# Mutating a minibinder against Paracoccus ThiS

The target was the thiamine biosynthesis protein ThiS from Paracoccus, and the binder was a helical miniprotein of 93 residues.

Target sequence: MNIILNGTRRAVSGPTVADVLAEIGLGEVKVATALNGEFLPAGLRATTAISDGDALEALSSMQGG

Starting design: MSEAERERAAKEVAAGVIVQLESLVDGFGLTVGQQISLEIQVFEAARDYAAKKGLRPDRSLIPQILIDTIKEYFDKFSPEVQAIARRVLAKLQ

A model of the two together, with the target as the first chain:
């Protein structure tokens, strides 16, 4: 499936938000997530399905400049 | 700053606060349900605080924004989240 990851199209398998994060190398990284504009707590990622065309944002607290 | 820009910046600040919060509570032994409740309540408070103050994302300010958010919104948190938030403040101060 294709999602919008941080504003860029990305091919992913899913089926959950947790699975997508692991697929893109962020499964062990502390990030805040939003799905389709709504905050998604980390404890709900494994039970939250992701679909083709969904917008997923994954942000770390900050990077320097 | 437009209303849309203010809301977007506030969500980014709140996201940073949540990442900081997750690091601070990592050793607290919270249940999944406790962490979900904590994150939802603190995210909403931090988003509202940042929007009200017109804050932009700034890495150096995230710990202080977390402190200020907890202090200003403490009475709006559930009793269980209040207890966790006190432990967070003790670590930050």
């Amino acid at each position: 499936m294709n999602i919008i990851l941080n504003g860029t199209r990305r091919a992913v398998s899913g089926p959950t938000v947790a699975d997508v994060l692991a697929e893109i190398g962020l499964g062990e990284v502390k990030v805040a997530t939003a799905l389709n504009g709504e905050f998604l707590p980390a404890g709900l990622r494994a039970t939250t399905a992701i679909s083709d065309g969904d917008a997923l944002e994954a942000l770390s607290s900050m990077q320097g400049g | 700053m437009s209303e849309a820009e203010r809301e977007r910046a506030a969500k980014e600040v709140a996201a940073g606060v949540i990442v900081q919060l997750e690091s601070l509570v990592d050793g607290f032994g919270l249940t999944v349900g406790q962490q979900i409740s904590l994150e939802i309540q603190v995210f909403e408070a931090a988003r509202d605080y940042a929007a009200k103050k017109g804050l932009r994302p700034d890495r150096s300010l995230i710990p202080q924004i977390l402190i200020d958010t907890i202090k200003e919104y403490f009475d709006k948190f559930s009793p269980e989240v209040q207890a966790i938030a006190r432990r967070v403040l003790a670590k930050l101060q």

All structures and outcomes here are computed predictions that have not been verified by measurement.

On binder helix 1, I18 lay against target A32 and F39, and V19 sat among target K30, V31, A32 and S61. In the following loop, D26 formed a salt bridge with target K30. Binder helix 2 used I36, E39, I40 and F43 to cover the target stretch from F39 to L44, while R59 on helix 3 rested against target M62.

## Trial 1: E22→D

As a result of E22→D, predicted affinity toward the target was gained. On helix 1, glutamate had only grazed target K30, V31, A42 and R45, and the shorter aspartate grazed just K30 and V31. Binder E39 also gained contact with target P41, so trimming this side chain may have let helix 2 settle closer. D22 was carried forward.

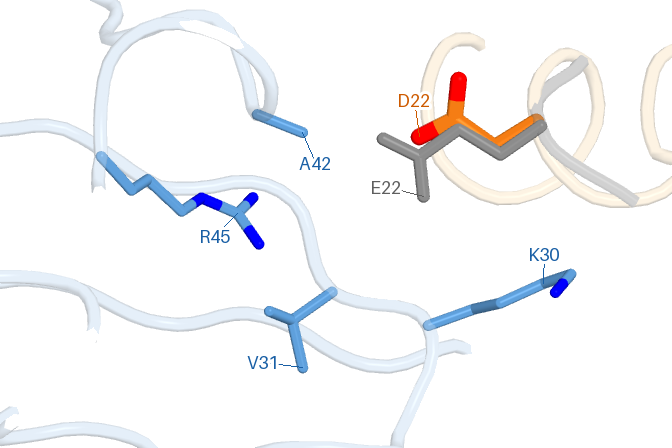
E22→D, with the old side chain in gray, the new one in orange, and target K30, V31, A42 and R45 in blue. These views use one predicted model apiece and draw its polar contacts as dashes; a bond that most other predictions lack is treated as absent in the text.

## Trial 2: A15→M

With A15→M, the modelled affinity rose sharply. Alanine on helix 1 had reached only target L59, whereas methionine also extended across the target strand at A32, T33 and A34. Binder K11 gained a salt bridge with target E57. The longer nonpolar side chain probably filled space left open above the strand's small alanines. M15 was kept.

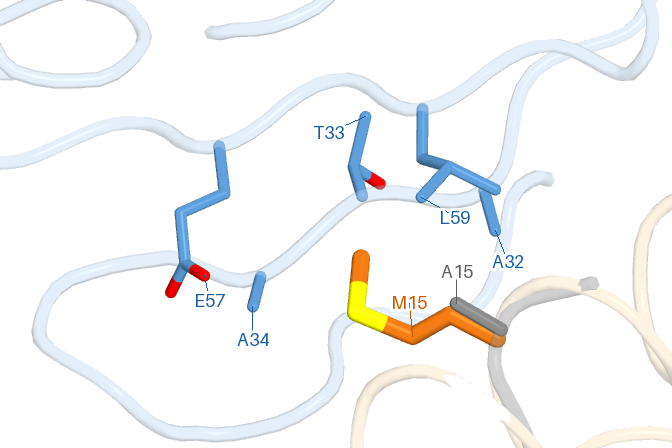
A15→M beside target A32, T33, A34, E57 and L59.

## Trial 3: V19→I, F43→I, R59→I

What this variant did to predicted binding, relative to the best design so far, was reduce it greatly. Binder I19 kept target A32 but traded K30, V31 and S61 for L59. Binder I43 still met target F39, and I59 exchanged a hydrogen bond to the target S61 backbone for contact with Q63. Binder I18 also lost target A32, suggesting a shifted helix, but no mutation could be blamed alone. None was kept.

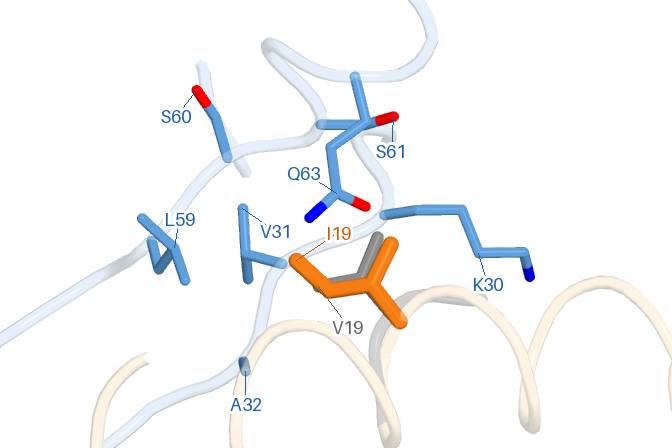
V19→I among target K30, V31, A32, L59 and S61.

## Trial 4: M15→A, R56→N, A83→E

This variant was predicted to be a far worse binder than the best design so far. Alanine at position 15 gave up target A32, T33 and A34, keeping only L59. Binder positions 56, in a loop, and 83, on helix 4, had no lasting target contact before or after. Because M15→A reversed trial 2, it was the likely cause. The set was dropped.

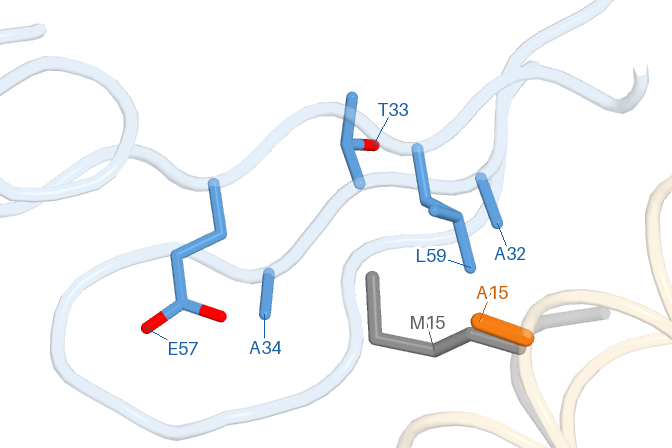
M15→A facing target A32, T33, A34 and L59.

## Trial 5: R59→S

As a result of R59→S, computed affinity was neither gained nor lost. Arginine had hydrogen-bonded to the backbone of target S61, while serine made no persistent contact, and binder V19 lost its touch on S61 too. The hydrogen bond apparently added little, perhaps because water could replace it. R59 stayed.

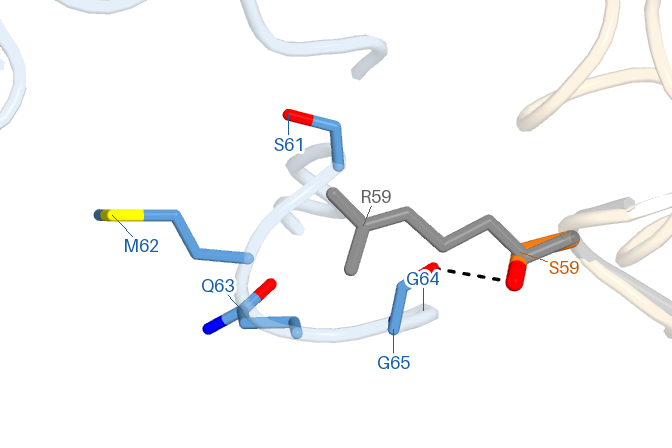
R59→S near target S61 through G65.

## Trial 6: V19→M

With V19→M, predicted affinity fell steeply. Methionine kept target V31 and A32 but met L59 and S60 in place of K30 and S61, and binder I18 came away from target A32. The site seemed sized for compact valine, with a longer side chain disturbing how helix 1 sat. V19 was retained.

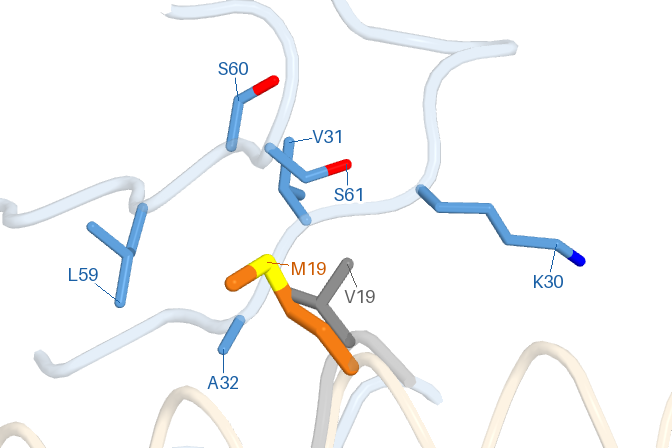
V19→M among target K30, V31, A32, L59, S60 and S61.

## Trial 7: V19→W, D26→N, I40→F

Together, these mutations greatly reduced modelled binding. Tryptophan hydrogen-bonded to the backbone of target K30 but lost A32. Neutral N26 still touched target K30, without the salt bridge, and F40 spread from target P41 onto F39 and L44. The new contacts may have been outweighed by crowding at position 19 or the lost charge pair. All were discarded.

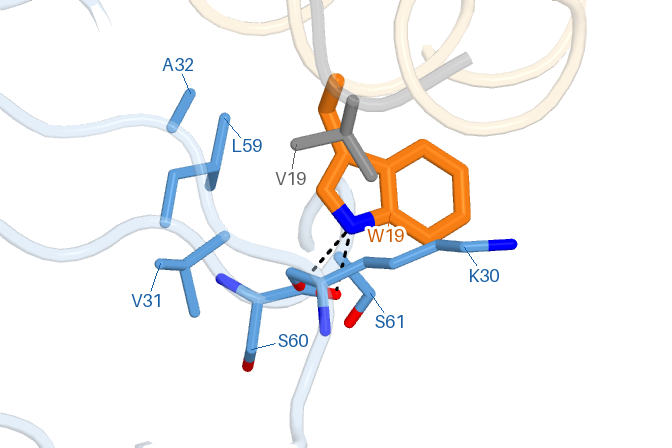
V19→W with target K30, V31, A32, S60 and S61.

## Trial 8: F43→L

The F43→L variant was predicted to be a worse binder than the best design so far. Leucine on helix 2 still touched target F39, but binder E39 lost target P41. A broad aromatic ring probably suited the target's phenylalanine better than a smaller aliphatic group did. F43 remained.

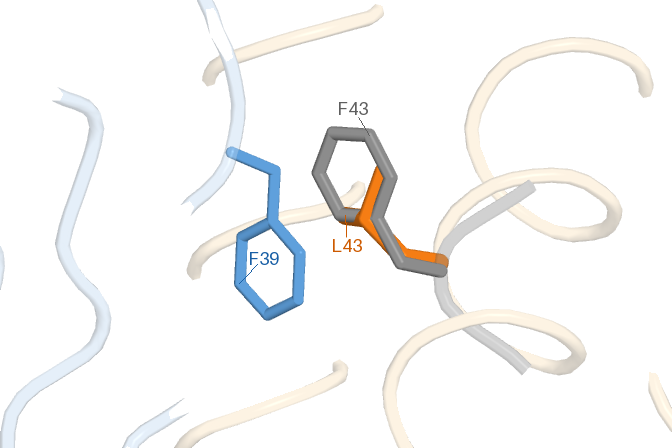
F43→L next to target F39.

## Trial 9: R59→H

R59→H brought neither a gain nor a loss in expected affinity. Histidine gave up the hydrogen bond to target S61 and found no stable partner, while binder V19 picked up target S60. As with serine, the bond looked dispensable. The mutation was not adopted.

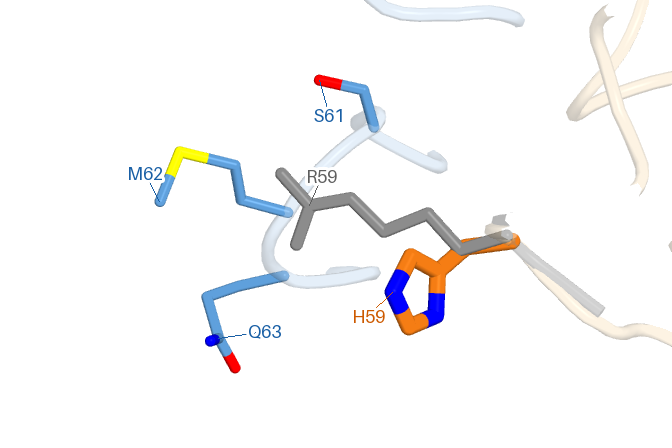
R59→H near target S61, M62 and Q63.

## Trial 10: R59→P

With R59→P, computed affinity stayed about where it was. Proline, unable to donate a hydrogen bond, only brushed target S61, and binder V32 lost contact with target G43. Tolerance of even this rigid residue suggested that the interface asked little of position 59. The best design so far was unchanged.

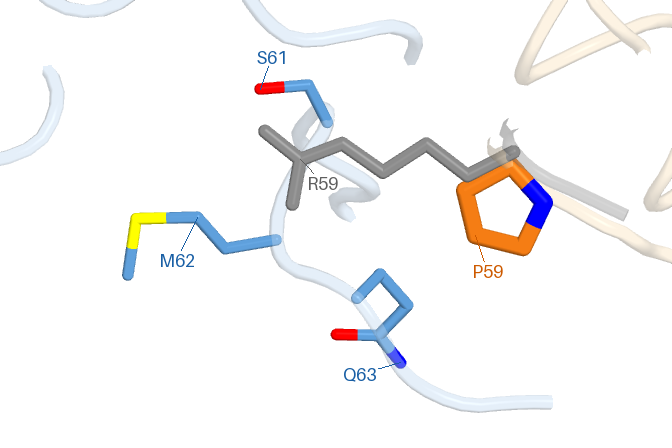
R59→P alongside target S61, M62 and Q63.

## Trial 11: K11→L, V19→I, Q20→Y

The effect of these helix 1 mutations was to reduce predicted binding severely. L11 touched target E57 without lysine's salt bridge or its hydrogen bond to the target G37 backbone. I19 again left target K30 and V31, and position 20 stayed out of contact. Binder R8 paired with target E57, but binder M15, I18 and D26 lost their links to target A34, A32 and K30, respectively. Extra bulk at position 19 was a plausible, unisolated cause. The variant was set aside.

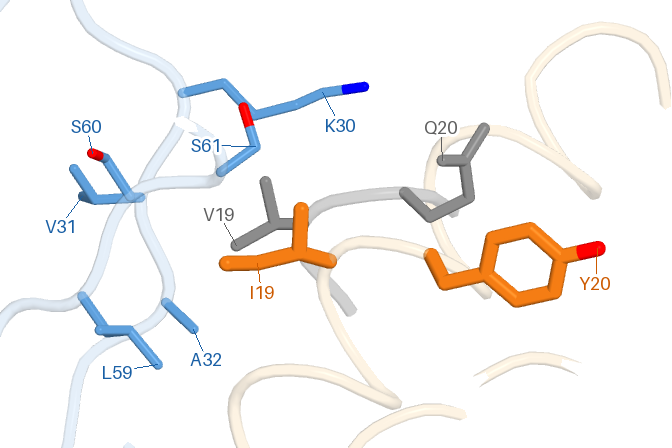
V19→I and Q20→Y with target K30, V31, A32 and L59.

## Trial 12: K11→F

The K11→F variant was modelled as about as good a binder as the best design so far. Phenylalanine replaced the polar links to target G37 and E57 with packing against A34 and G37. Binder R8 took over the salt bridge to target E57, and binder M15 reached target F39, which may have balanced the losses. K11 was left in place.

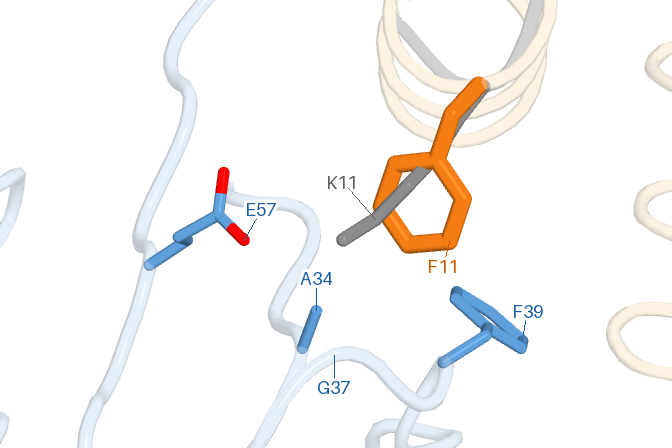
K11→F beside target A34, G37, F39 and E57.

## Trial 13: M15→L, G16→L, S23→I

As a result of these helix 1 mutations, predicted affinity was gained. L15 kept methionine's contacts and added target F39. L16 lay against target L59, and I23 against target K30, where glycine and serine had hardly reached. Binder I40 also gained target F39, although binder K11 lost its hydrogen bond to target G37. Broader nonpolar coverage, perhaps including the lysine's hydrocarbon stem, probably helped, but the credit could not be divided. All three were carried forward.

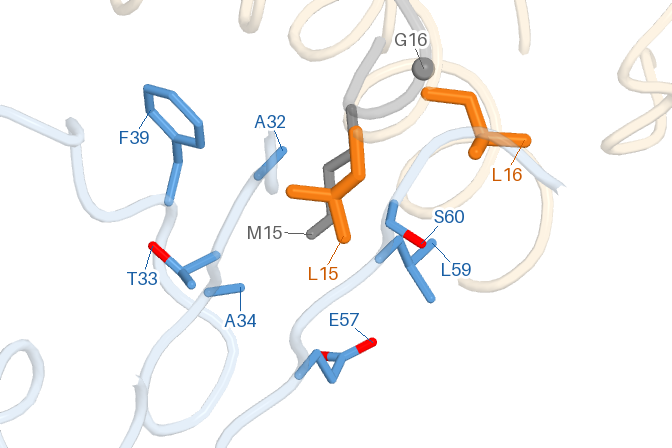
M15→L and G16→L facing target A32, T33, A34, F39 and L59.

## Trial 14: I18→V

With I18→V, modelled affinity held roughly level. Valine on helix 1 preserved isoleucine's contacts with target A32 and F39, and binder R59 gained a hydrogen bond to the target Q63 backbone. The smaller branched side chain seemed sufficient, but offered no clear advantage, so I18 stayed.

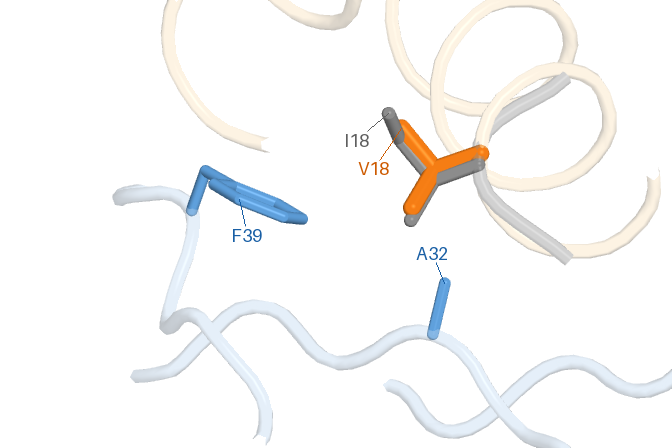
I18→V against target A32 and F39.

## Trial 15: E39→Q

What E39→Q did to predicted binding was reduce it. Glutamine on helix 2 kept the contact with target F39 and the hydrogen bond to the A42 backbone, and added P41. However, binder L15 lost target A34, and binder I40 lost target F39. The local contacts did not explain the decline, though a charged carboxylate may accept a backbone hydrogen bond more strongly than an amide. E39 was retained.

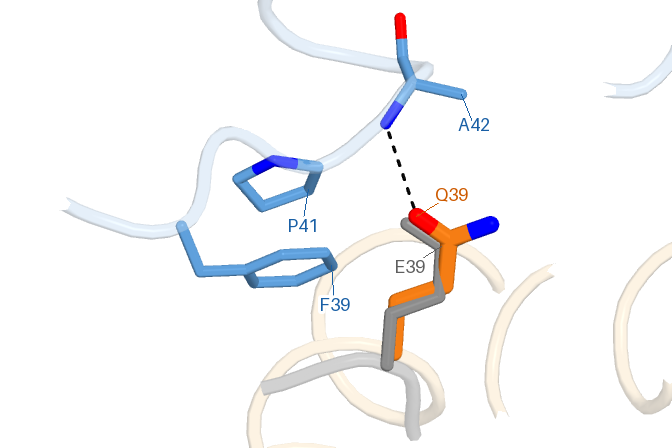
E39→Q with target F39, P41 and A42.

## Trial 16: I23→V

The I23→V variant was expected to bind about as well as the best design so far. Valine leaned on target K30 just as isoleucine had, suggesting that the extra carbon mattered little. I23 was kept.

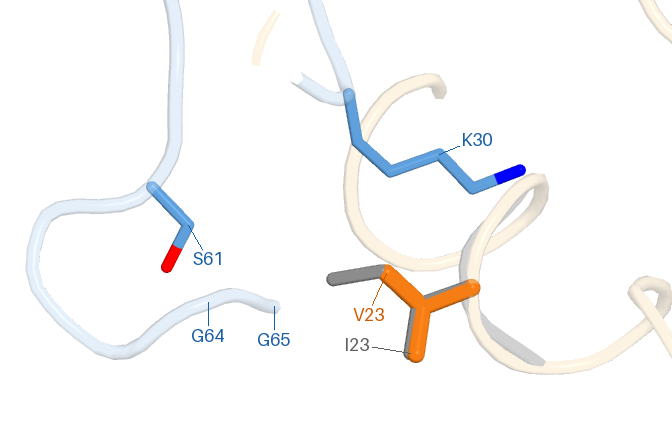
I23→V near target K30, S61, G64 and G65.

## Trial 17: L15→I, D26→N, R59→Q

As a result of these mutations, much predicted affinity was lost. The binder could not be placed reliably on the target, so its new contacts were unknown. Isoleucine branches closer to the backbone than leucine and might fit the target A32–A34 strand poorly, while asparagine cannot form the salt bridge with target K30. Both explanations remained conjecture, and the set was dropped.

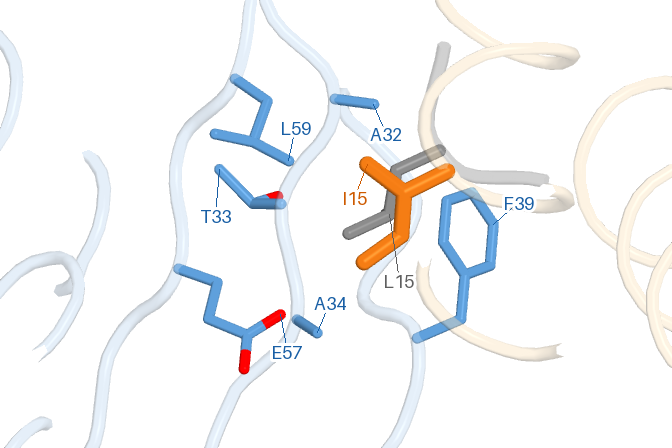
L15→I with target A32, T33, A34, F39 and L59.

## Trial 18: K11→S, V19→F, I23→E

With these mutations, computed affinity fell a long way. S11 lost the salt bridge to target E57, and E23 lost contact with target K30 despite their opposite charges. F19 added target K30 and L59, yet binder I18 left target A32 and binder D26 lost its salt bridge. The ring may have wedged helix 1 away, though its effect was not isolated. None was kept.

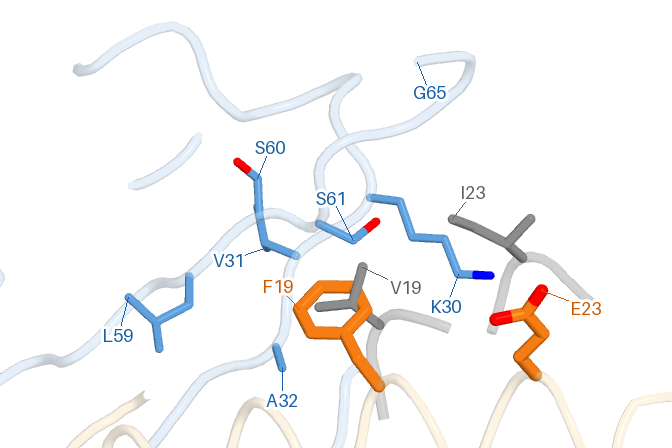
V19→F and I23→E among target K30, V31, A32, L59 and S61.

## The final design

The best design overall came from trial 13. It carried E22→D, A15→L, G16→L and S23→I relative to the start and was predicted to bind far better, with a confidently modelled interface.

Final sequence: MSEAERERAAKEVALLVIVQLDILVDGFGLTVGQQISLEIQVFEAARDYAAKKGLRPDRSLIPQILIDTIKEYFDKFSPEVQAIARRVLAKLQ

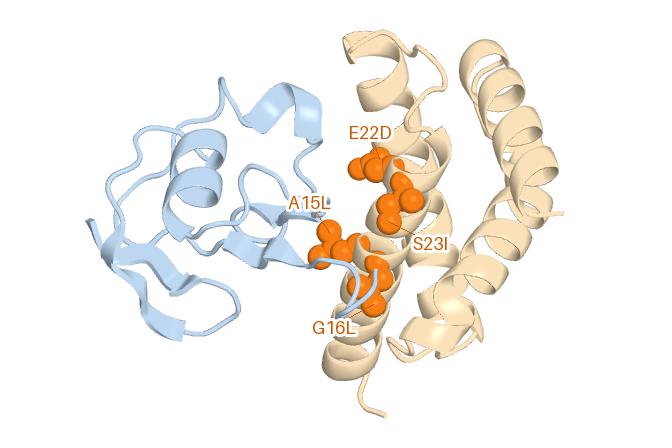
The final complex, with the target in pale blue, the binder in pale orange and side chains that differ from the start as orange spheres.

## What this target wants from a binder

On helix 1, the predictions favor leucine or methionine at binder position 15, covering target A32–A34 and L59, and compact valine at 19. Isoleucine or valine serves at 18 and 23, and aspartate is preferred to glutamate at 22. Leucine at 16, against target L59, belongs to a favored combination but was not tested alone.

On helix 2, they favor phenylalanine at 43 against target F39 and glutamate at 39 bonded to the target A42 backbone, with binder I36 and I40 covering target P41. The salt bridge from binder D26 to target K30 looks worth keeping, although it was never changed in isolation. Binder position 59 is permissive, and 11 accepts phenylalanine as well as lysine.

The predictions argue against alanine at 15, a smaller aliphatic residue at 43, glutamine at 39 and, most consistently, added bulk at 19. Every variant that enlarged that valine was predicted to bind far worse, even when the new side chain touched more of the target.